Q: The target is a GP-PDE domain-containing protein from Bacillaceae: MKIFAHRGCSGQYPENTMLAFRKAIEAGASGIELDVQMSKDGELVVIHDERIDRTTDRVGYVKDMTYKELRNADAGSWFHPSFHNERIPHLEEVLDLLLEDQSGTVLNIELKNDVFDYPGLEEKAMRMAEEKNLAGRIVFSSFNKASVKRMKQLNKVFEIAWLFEGNMPDAALIAEQLGCSSIHCPAEFSLSEAGLEYMNNGGTLRVYTINDLALYQSLIHTKVSAVMTDFPDLLLRTIEE

The starting minibinder is: MRERRIYVIEDDDMIWLNLVTRRGQIRPVLLDADGVRRLRAARSKAARRRLMLREALRHARRAGLTPEEIEEVRRELR

Backbone model:
Amino acid sequence: MKIFAHRGCSGQYPENTMLAFRKAIEAGASGIELDVQMSKDGELVVIHDERIDRTTDRVGYVKDMTYKELRNADAGSWFHPSFHNERIPHLEEVLDLLLEDQSGTVLNIELKNDVFDYPGLEEKAMRMAEEKNLAGRIVFSSFNKASVKRMKQLNKVFEIAWLFEGNMPDAALIAEQLGCSSIHCPAEFSLSEAGLEYMNNGGTLRVYTINDLALYQSLIHTKVSAVMTDFPDLLLRTIEE
Amino acid sequence: MRERRIYVIEDDDMIWLNLVTRRGQIRPVLLDADGVRRLRAARSKAARRRLMLREALRHARRAGLTPEEIEEVRRELR
């Protein structure tokens, strides 16, 4: 069972910050998951919500703000005053962190294009990762099925995952139709008859978000490939026990 | 009755007490400077555990403890 740090070590550090990502690598997480959107001026920024209000000291939509405006926001104090120096990262900063990392940490890049369409997001993110020779360490994911399909058609070097919520009894058929490499799903699906069958047939499942140790224990002996957690260091300690 | 598991994570001057609820949920309690000093001054495992439970109550709202979970912690301290 592999452990992916959901938005970094987000249980202890502010989500989707360089600090949270560095701490995930230090903790020995097999992967990092993060969320990418596009600024008004076309820059790729790491943040989950379409608005910056919840995780910064500013208000507004990511799509309506320039990268410079977004970079001026304090992205850490909402979590704790000690983190007041944290900023909304650019995706390139995280890719550079991966280049420094010798442990081979995988990066799962979720494209947040299911509420707003960001034309060119897939191509720009993929090009950036290719230019840094990171294709073997990147998983792209989206809830947006059209985006998953576009990503599969744009190139063949990246793993592409389809995200969904809730019960999805037809997930295997939909994944086949999309041509995606893997599914990212809630625990409910992974423990269902459909989820178990998908994995028994060689399908790759990663499960989000697992912050419950009892639920984690129920998954540890399944064919689930990875869990995504806010507490990668804690889950890794329970594996050692 | 089994004692509630608490996973302590230290990073420089920051200490998290990761309280595991009966349902297996993780409640991260970040200590303030006074809490760090109190915990590091504890002279026994029993004193240290009682301090950790008190810190969990002190920061219960921020850590996301439900009223039921708060009462469970109080009961263990009695």

A: All structures and binding effects here are computed predictions, not experimental measurements.

Q: What happens with D11N and I26L in the binder?

A: D11 hydrogen-bonds to target Y13 and forms a salt bridge with K23, while I26 nestles among target N211, L213, F231 and L234. The variant ranks far worse than the start, with no reliable binding pose. Either the lost charge or the altered branching could be responsible.

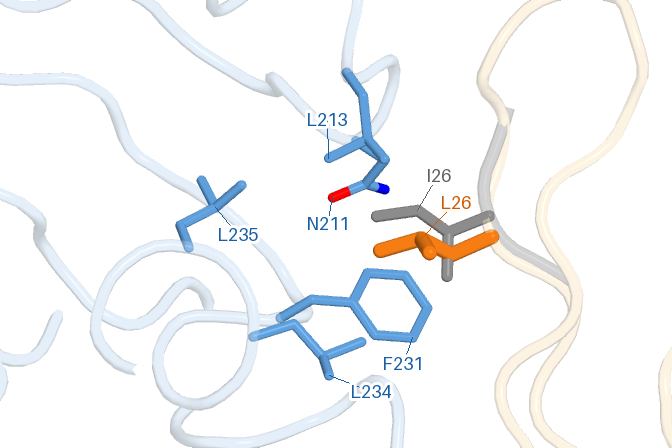
I26L beside target N211, L213, F231 and L234, with the old side chain gray, the new one orange and target residues blue. These views use one predicted model apiece and draw its polar contacts as dashes; only those that persist from model to model count as bonds in the text.

Q: What about R5T with P28S?

A: R5, in a loop, has no lasting target contact; P28, on strand 3, rests against target F231. Predicted affinity falls sharply. The binder cannot be placed confidently, perhaps because serine loses proline's nonpolar contact with the aromatic ring.

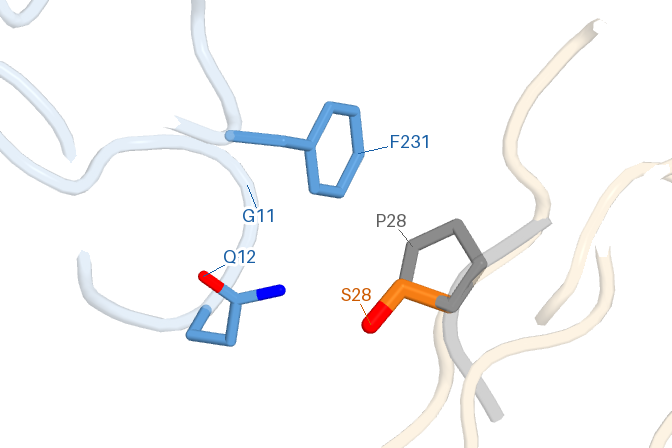
P28S near target G11, Q12 and F231.

Q: And Y7M with Q25N?

A: Y7 lies against target L234, and Q25 hydrogen-bonds to target D212. This variant is predicted to bind more weakly. M7 still meets L234, but N25 only grazes target N211, suggesting that the shorter amide cannot reach D212.

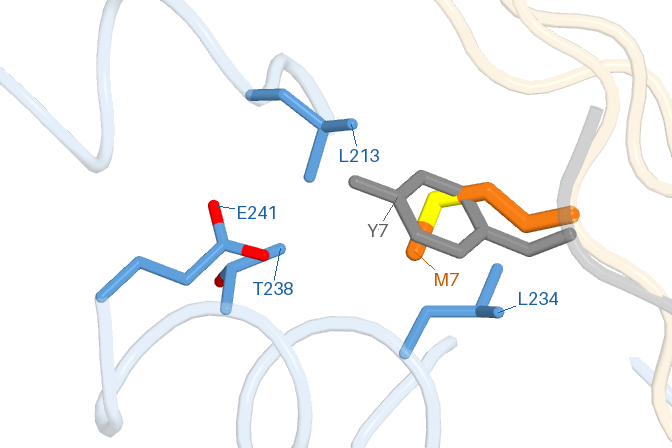
Y7M near target L213, L234 and T238.

Q: How do Y7N and I26E fare?

A: Both original residues touch target L234, with I26 also covering target N211, L213 and F231. The variant is expected to be a much weaker binder. No dependable pose emerges, plausibly because polar and charged groups suit this greasy patch poorly.

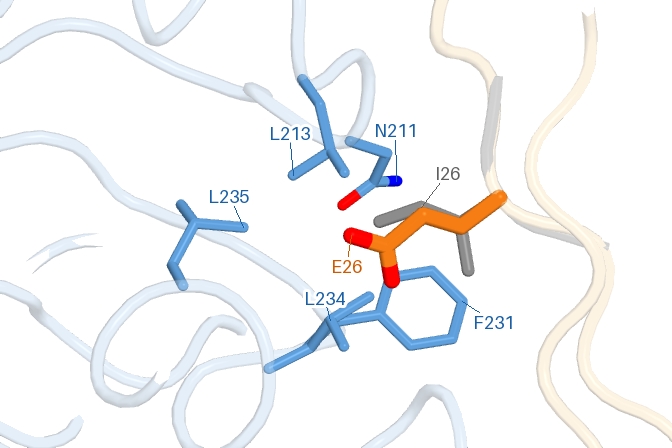
I26E, overlaid on the earlier design's pose, among target L213, F231 and L234.

Q: What does N18E do alone?

A: N18, on strand 2, hydrogen-bonds to target Q12 and touches L234. The variant ranks far worse. Its pose is uncertain, but burying a charge beside that leucine is probably costly.

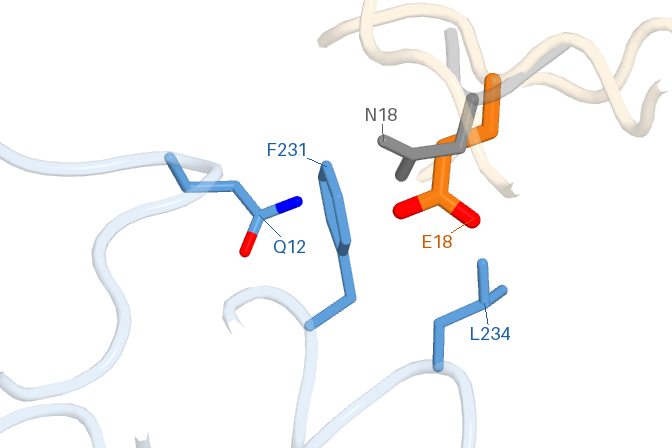
N18E, overlaid on the earlier design's pose, near target Q12, F231 and L234.

Q: What about R5K and V8I?

A: R5 has no steady partner, and V8 hydrogen-bonds through its backbone to target R237. Predicted affinity is essentially unchanged, so the start remains the working design. K5 gains a salt bridge to target E241, while binder W16 loses contact with target Y13. I8 keeps the backbone bond, which presumably depends little on the side chain.

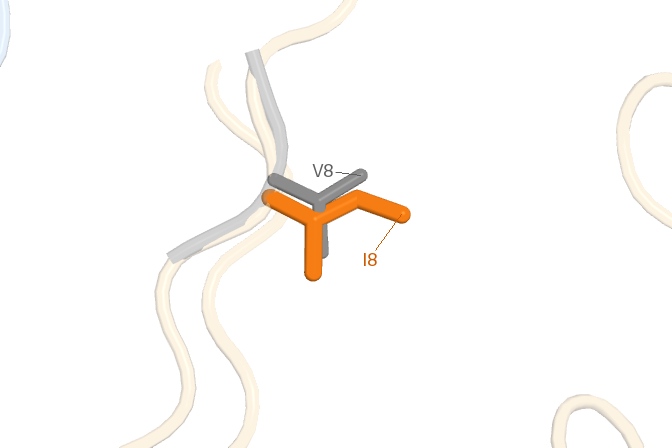
V8I, with no target residue close enough to draw.

Q: And I9M with N18L?

A: I9, on strand 1, only brushes target Q12, D233 and R237; N18 bonds to Q12 and touches target L234. The variant is predicted to bind far more tightly and becomes the working design. M9 lies against target D233, L234 and R237, and L18 against Q12, F231 and L234. Binder W16 trades target Y13 for F79. Added nonpolar packing probably outweighs the lost hydrogen bond, though neither substitution is tested alone.

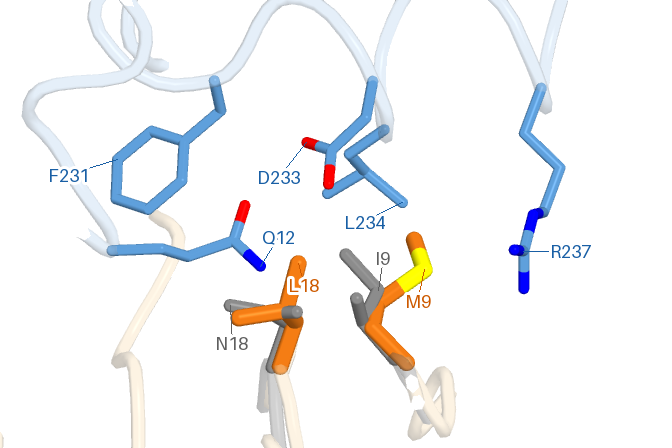
N18L and I9M beside target Q12, F231, D233, L234 and R237.

Q: What comes of E3F with M9Y?

A: E3, in a loop, makes no lasting contact, while M9 meets target D233, L234 and R237. The ranking holds about level, and the working design stays. F3 finds no partner, and Y9 touches target Q12 and D233. Binder R5 pairs with target E241 as binder L18 leaves F231, so gains and losses may cancel.

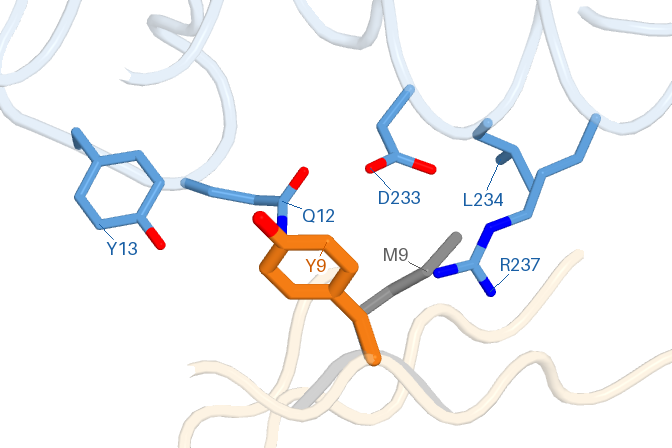
M9Y near target Q12, D233, L234 and R237.

Q: How about E3Y with M14H?

A: E3 is unengaged, and M14, on strand 2, leans on target F83. Predicted affinity rises, and both substitutions join the working design. Y3 reaches target L213 and Q217, while H14 keeps F83 and adds a hydrogen bond to target S82. Together these may outweigh two lost contacts, binder L18 with target Q12 and binder R62 with target F79.

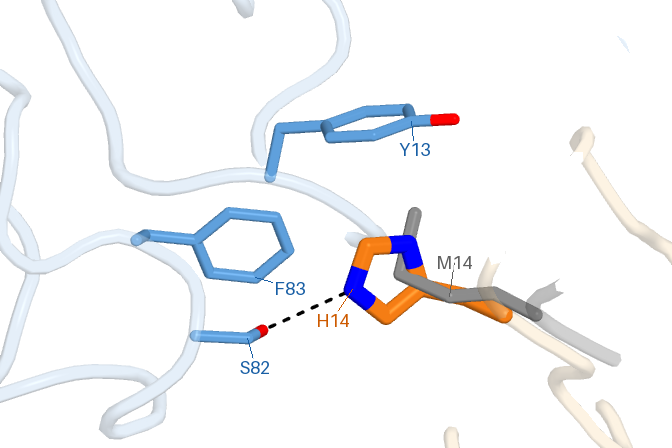
M14H beside target Y13, S82 and F83.

Q: What does W16Y do?

A: W16, on strand 2, sits against target Q12 and Y13 and hydrogen-bonds to the Q12 backbone. The modelled interface deteriorates greatly. Y16 keeps those interactions, so they do not explain the drop. The smaller ring may fill the site less well or shift the binder, whose Y3 loses target L213 and Q217.

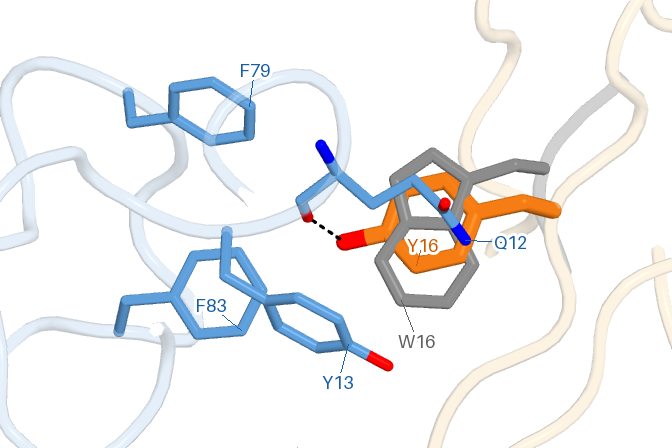
W16Y near target Q12, Y13, F79 and F83.

Q: And R2K with V20F?

A: R2 skims target Q217, and V20, on strand 2, contacts target L213. Much weaker binding is predicted. K2 has no steady partner, and F20 touches target L213 and L234, but binder V8 loses its bond to target R237, and binder Y3 loses Q217. The bulky ring may wedge the surfaces apart.

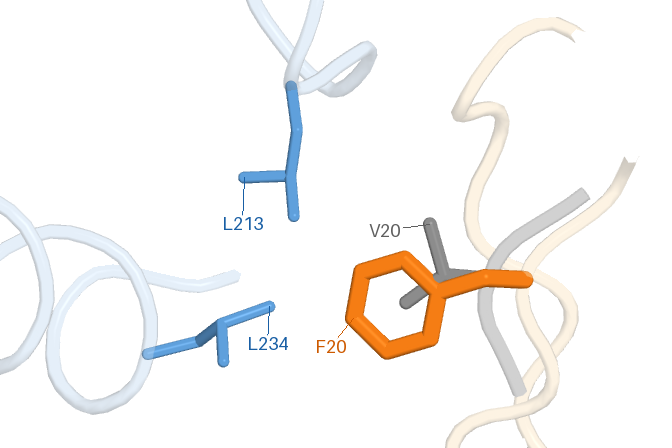
V20F beside target L213 and L234.

Q: What about D11E together with W16Y?

A: D11 hydrogen-bonds to target Y13, and W16 engages target Q12 and Y13. This variant ranks far worse. Y16 retains those contacts, while E11 forms a salt bridge with target K23 but approaches the target's acidic E26 and D233. Repulsion may contribute, although W16Y alone already causes a large predicted loss.

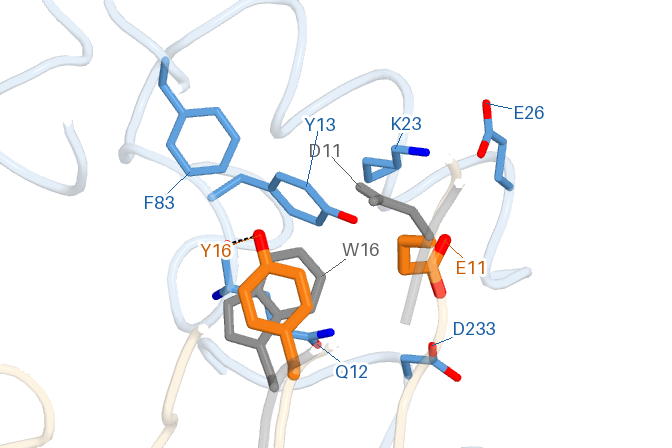
W16Y and D11E near target Q12, Y13, K23, E26 and D233.

Q: How does E69D fare?

A: E69, on helix 3, has no persistent target contact. The variant is expected to be a stronger binder and becomes the working design. D69 makes no steady contact either, and binder Y3 loses target Q217, so the contacts leave this gain unexplained.

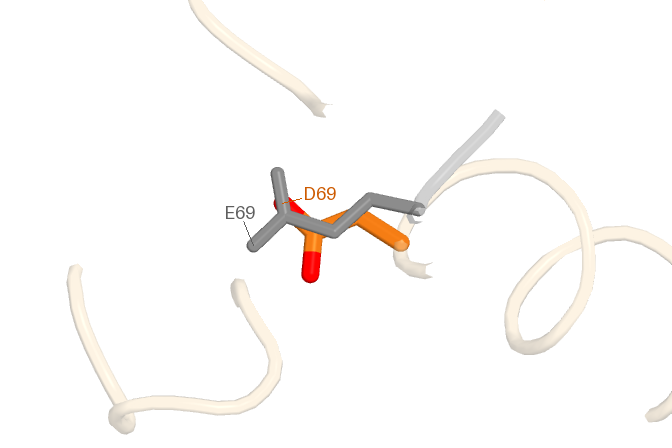
E69D, with no target residue near enough to show.

Q: What happens with M9S and L30T?

A: M9 now touches target Q12, D233, L234 and R237; L30, on strand 3, rests on target H80. Predicted affinity stays about the same, and neither substitution is kept. T30 still meets H80, and S9 hydrogen-bonds to Q12, perhaps compensating for the lost packing.

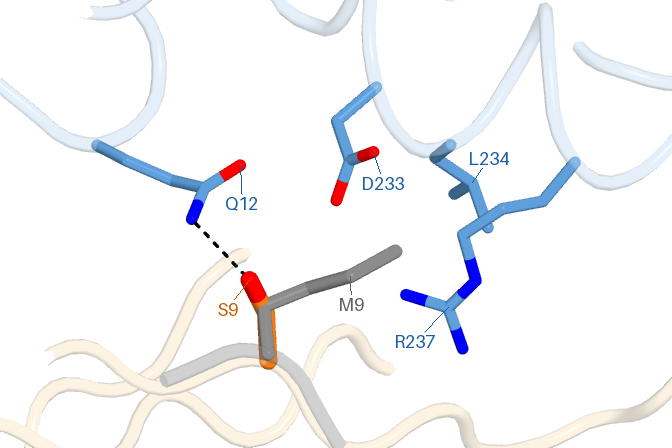
M9S near target Q12, D233, L234 and R237.

Q: And L30H?

A: L30's partner is target H80. The variant ranks about level with the working design, which stays. H30 touches both H80 and target F83, and binder Y3 regains target Q217, but these additions apparently matter little.

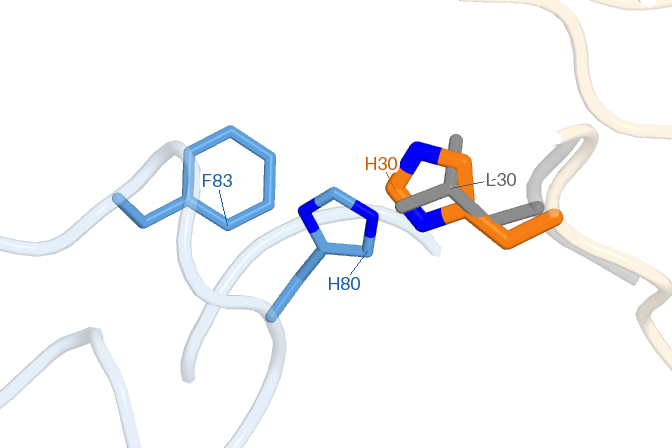
L30H beside target H80 and F83.

Q: What about Y3W with D11E?

A: Y3 lies against target L213, and D11 hydrogen-bonds to target Y13. Predicted affinity falls steeply. W3 has no stable contact, and E11 loses the Y13 bond while nearing target E26 and D233. Binder H14 and W16 also lose their hydrogen bonds. Repulsion of the longer acid is a plausible cause, though Y3W may share the blame.

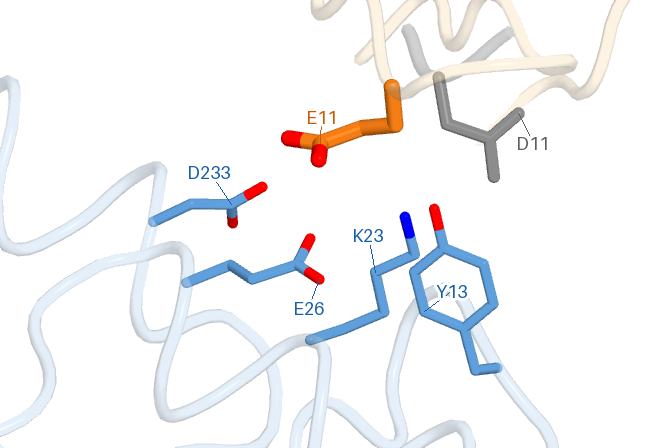
D11E near target Y13, K23, E26 and D233.

Q: How do V8S and H14N fare?

A: V8's backbone bonds to target R237, while H14 engages target S82 and F83. The modelled interface deteriorates. S8 preserves the backbone bond, but N14 holds neither partner, and binder W16 and I26 lose hydrogen bonds to the target's backbone. Asparagine may be too small to replace the histidine ring.

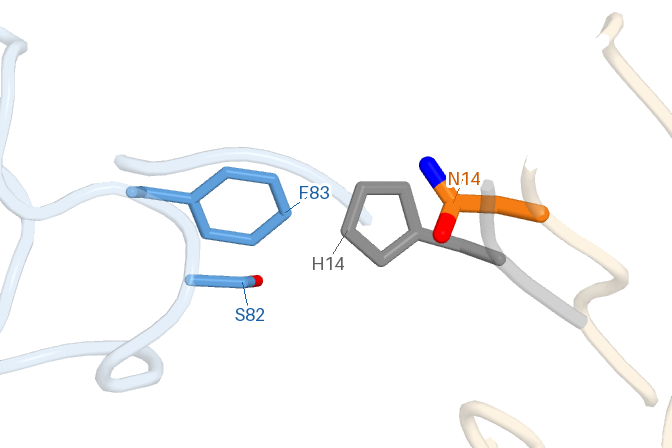
H14N beside target S82 and F83.

Q: Which design is best overall?

A: The one carrying E3Y, I9M, M14H, N18L and E69D, which is predicted to bind far more tightly than the start: MRYRRIYVMEDDDHIWLLLVTRRGQIRPVLLDADGVRRLRAARSKAARRRLMLREALRHARRAGLTPEDIEEVRRELR

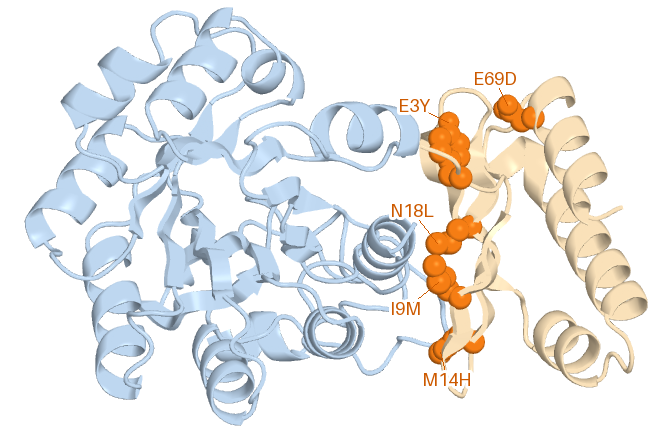
The final complex, with the target pale blue, the binder pale orange and side chains that differ from the start as orange spheres.

Q: What does this target want from a binder?

A: The predictions favor a nonpolar strand face over target L213, F231 and L234, supplied by binder Y7, L18, V20, I26 and P28. Backbone hydrogen bonds from binder V8, G24 and I26 tie the strands to target R237, L213 and N211, respectively.

Beside that patch, they favor tryptophan at binder position 16 against target Q12 and Y13, a short acid at 11 bonding to Y13, and histidine at 14 spanning target S82 and F83. Tyrosine at 3 adds contact with target L213. Binder positions 9 and 30 appear tolerant, and aspartate at 69 is preferred for no visible reason.

The clearest things to avoid are N18E and W16Y, each predicted to be very costly alone. Paired substitutions also argue, less directly, against a bulky ring at 20, a longer or neutral side chain at 11, asparagine at 14 or 25, and replacing I26 or P28.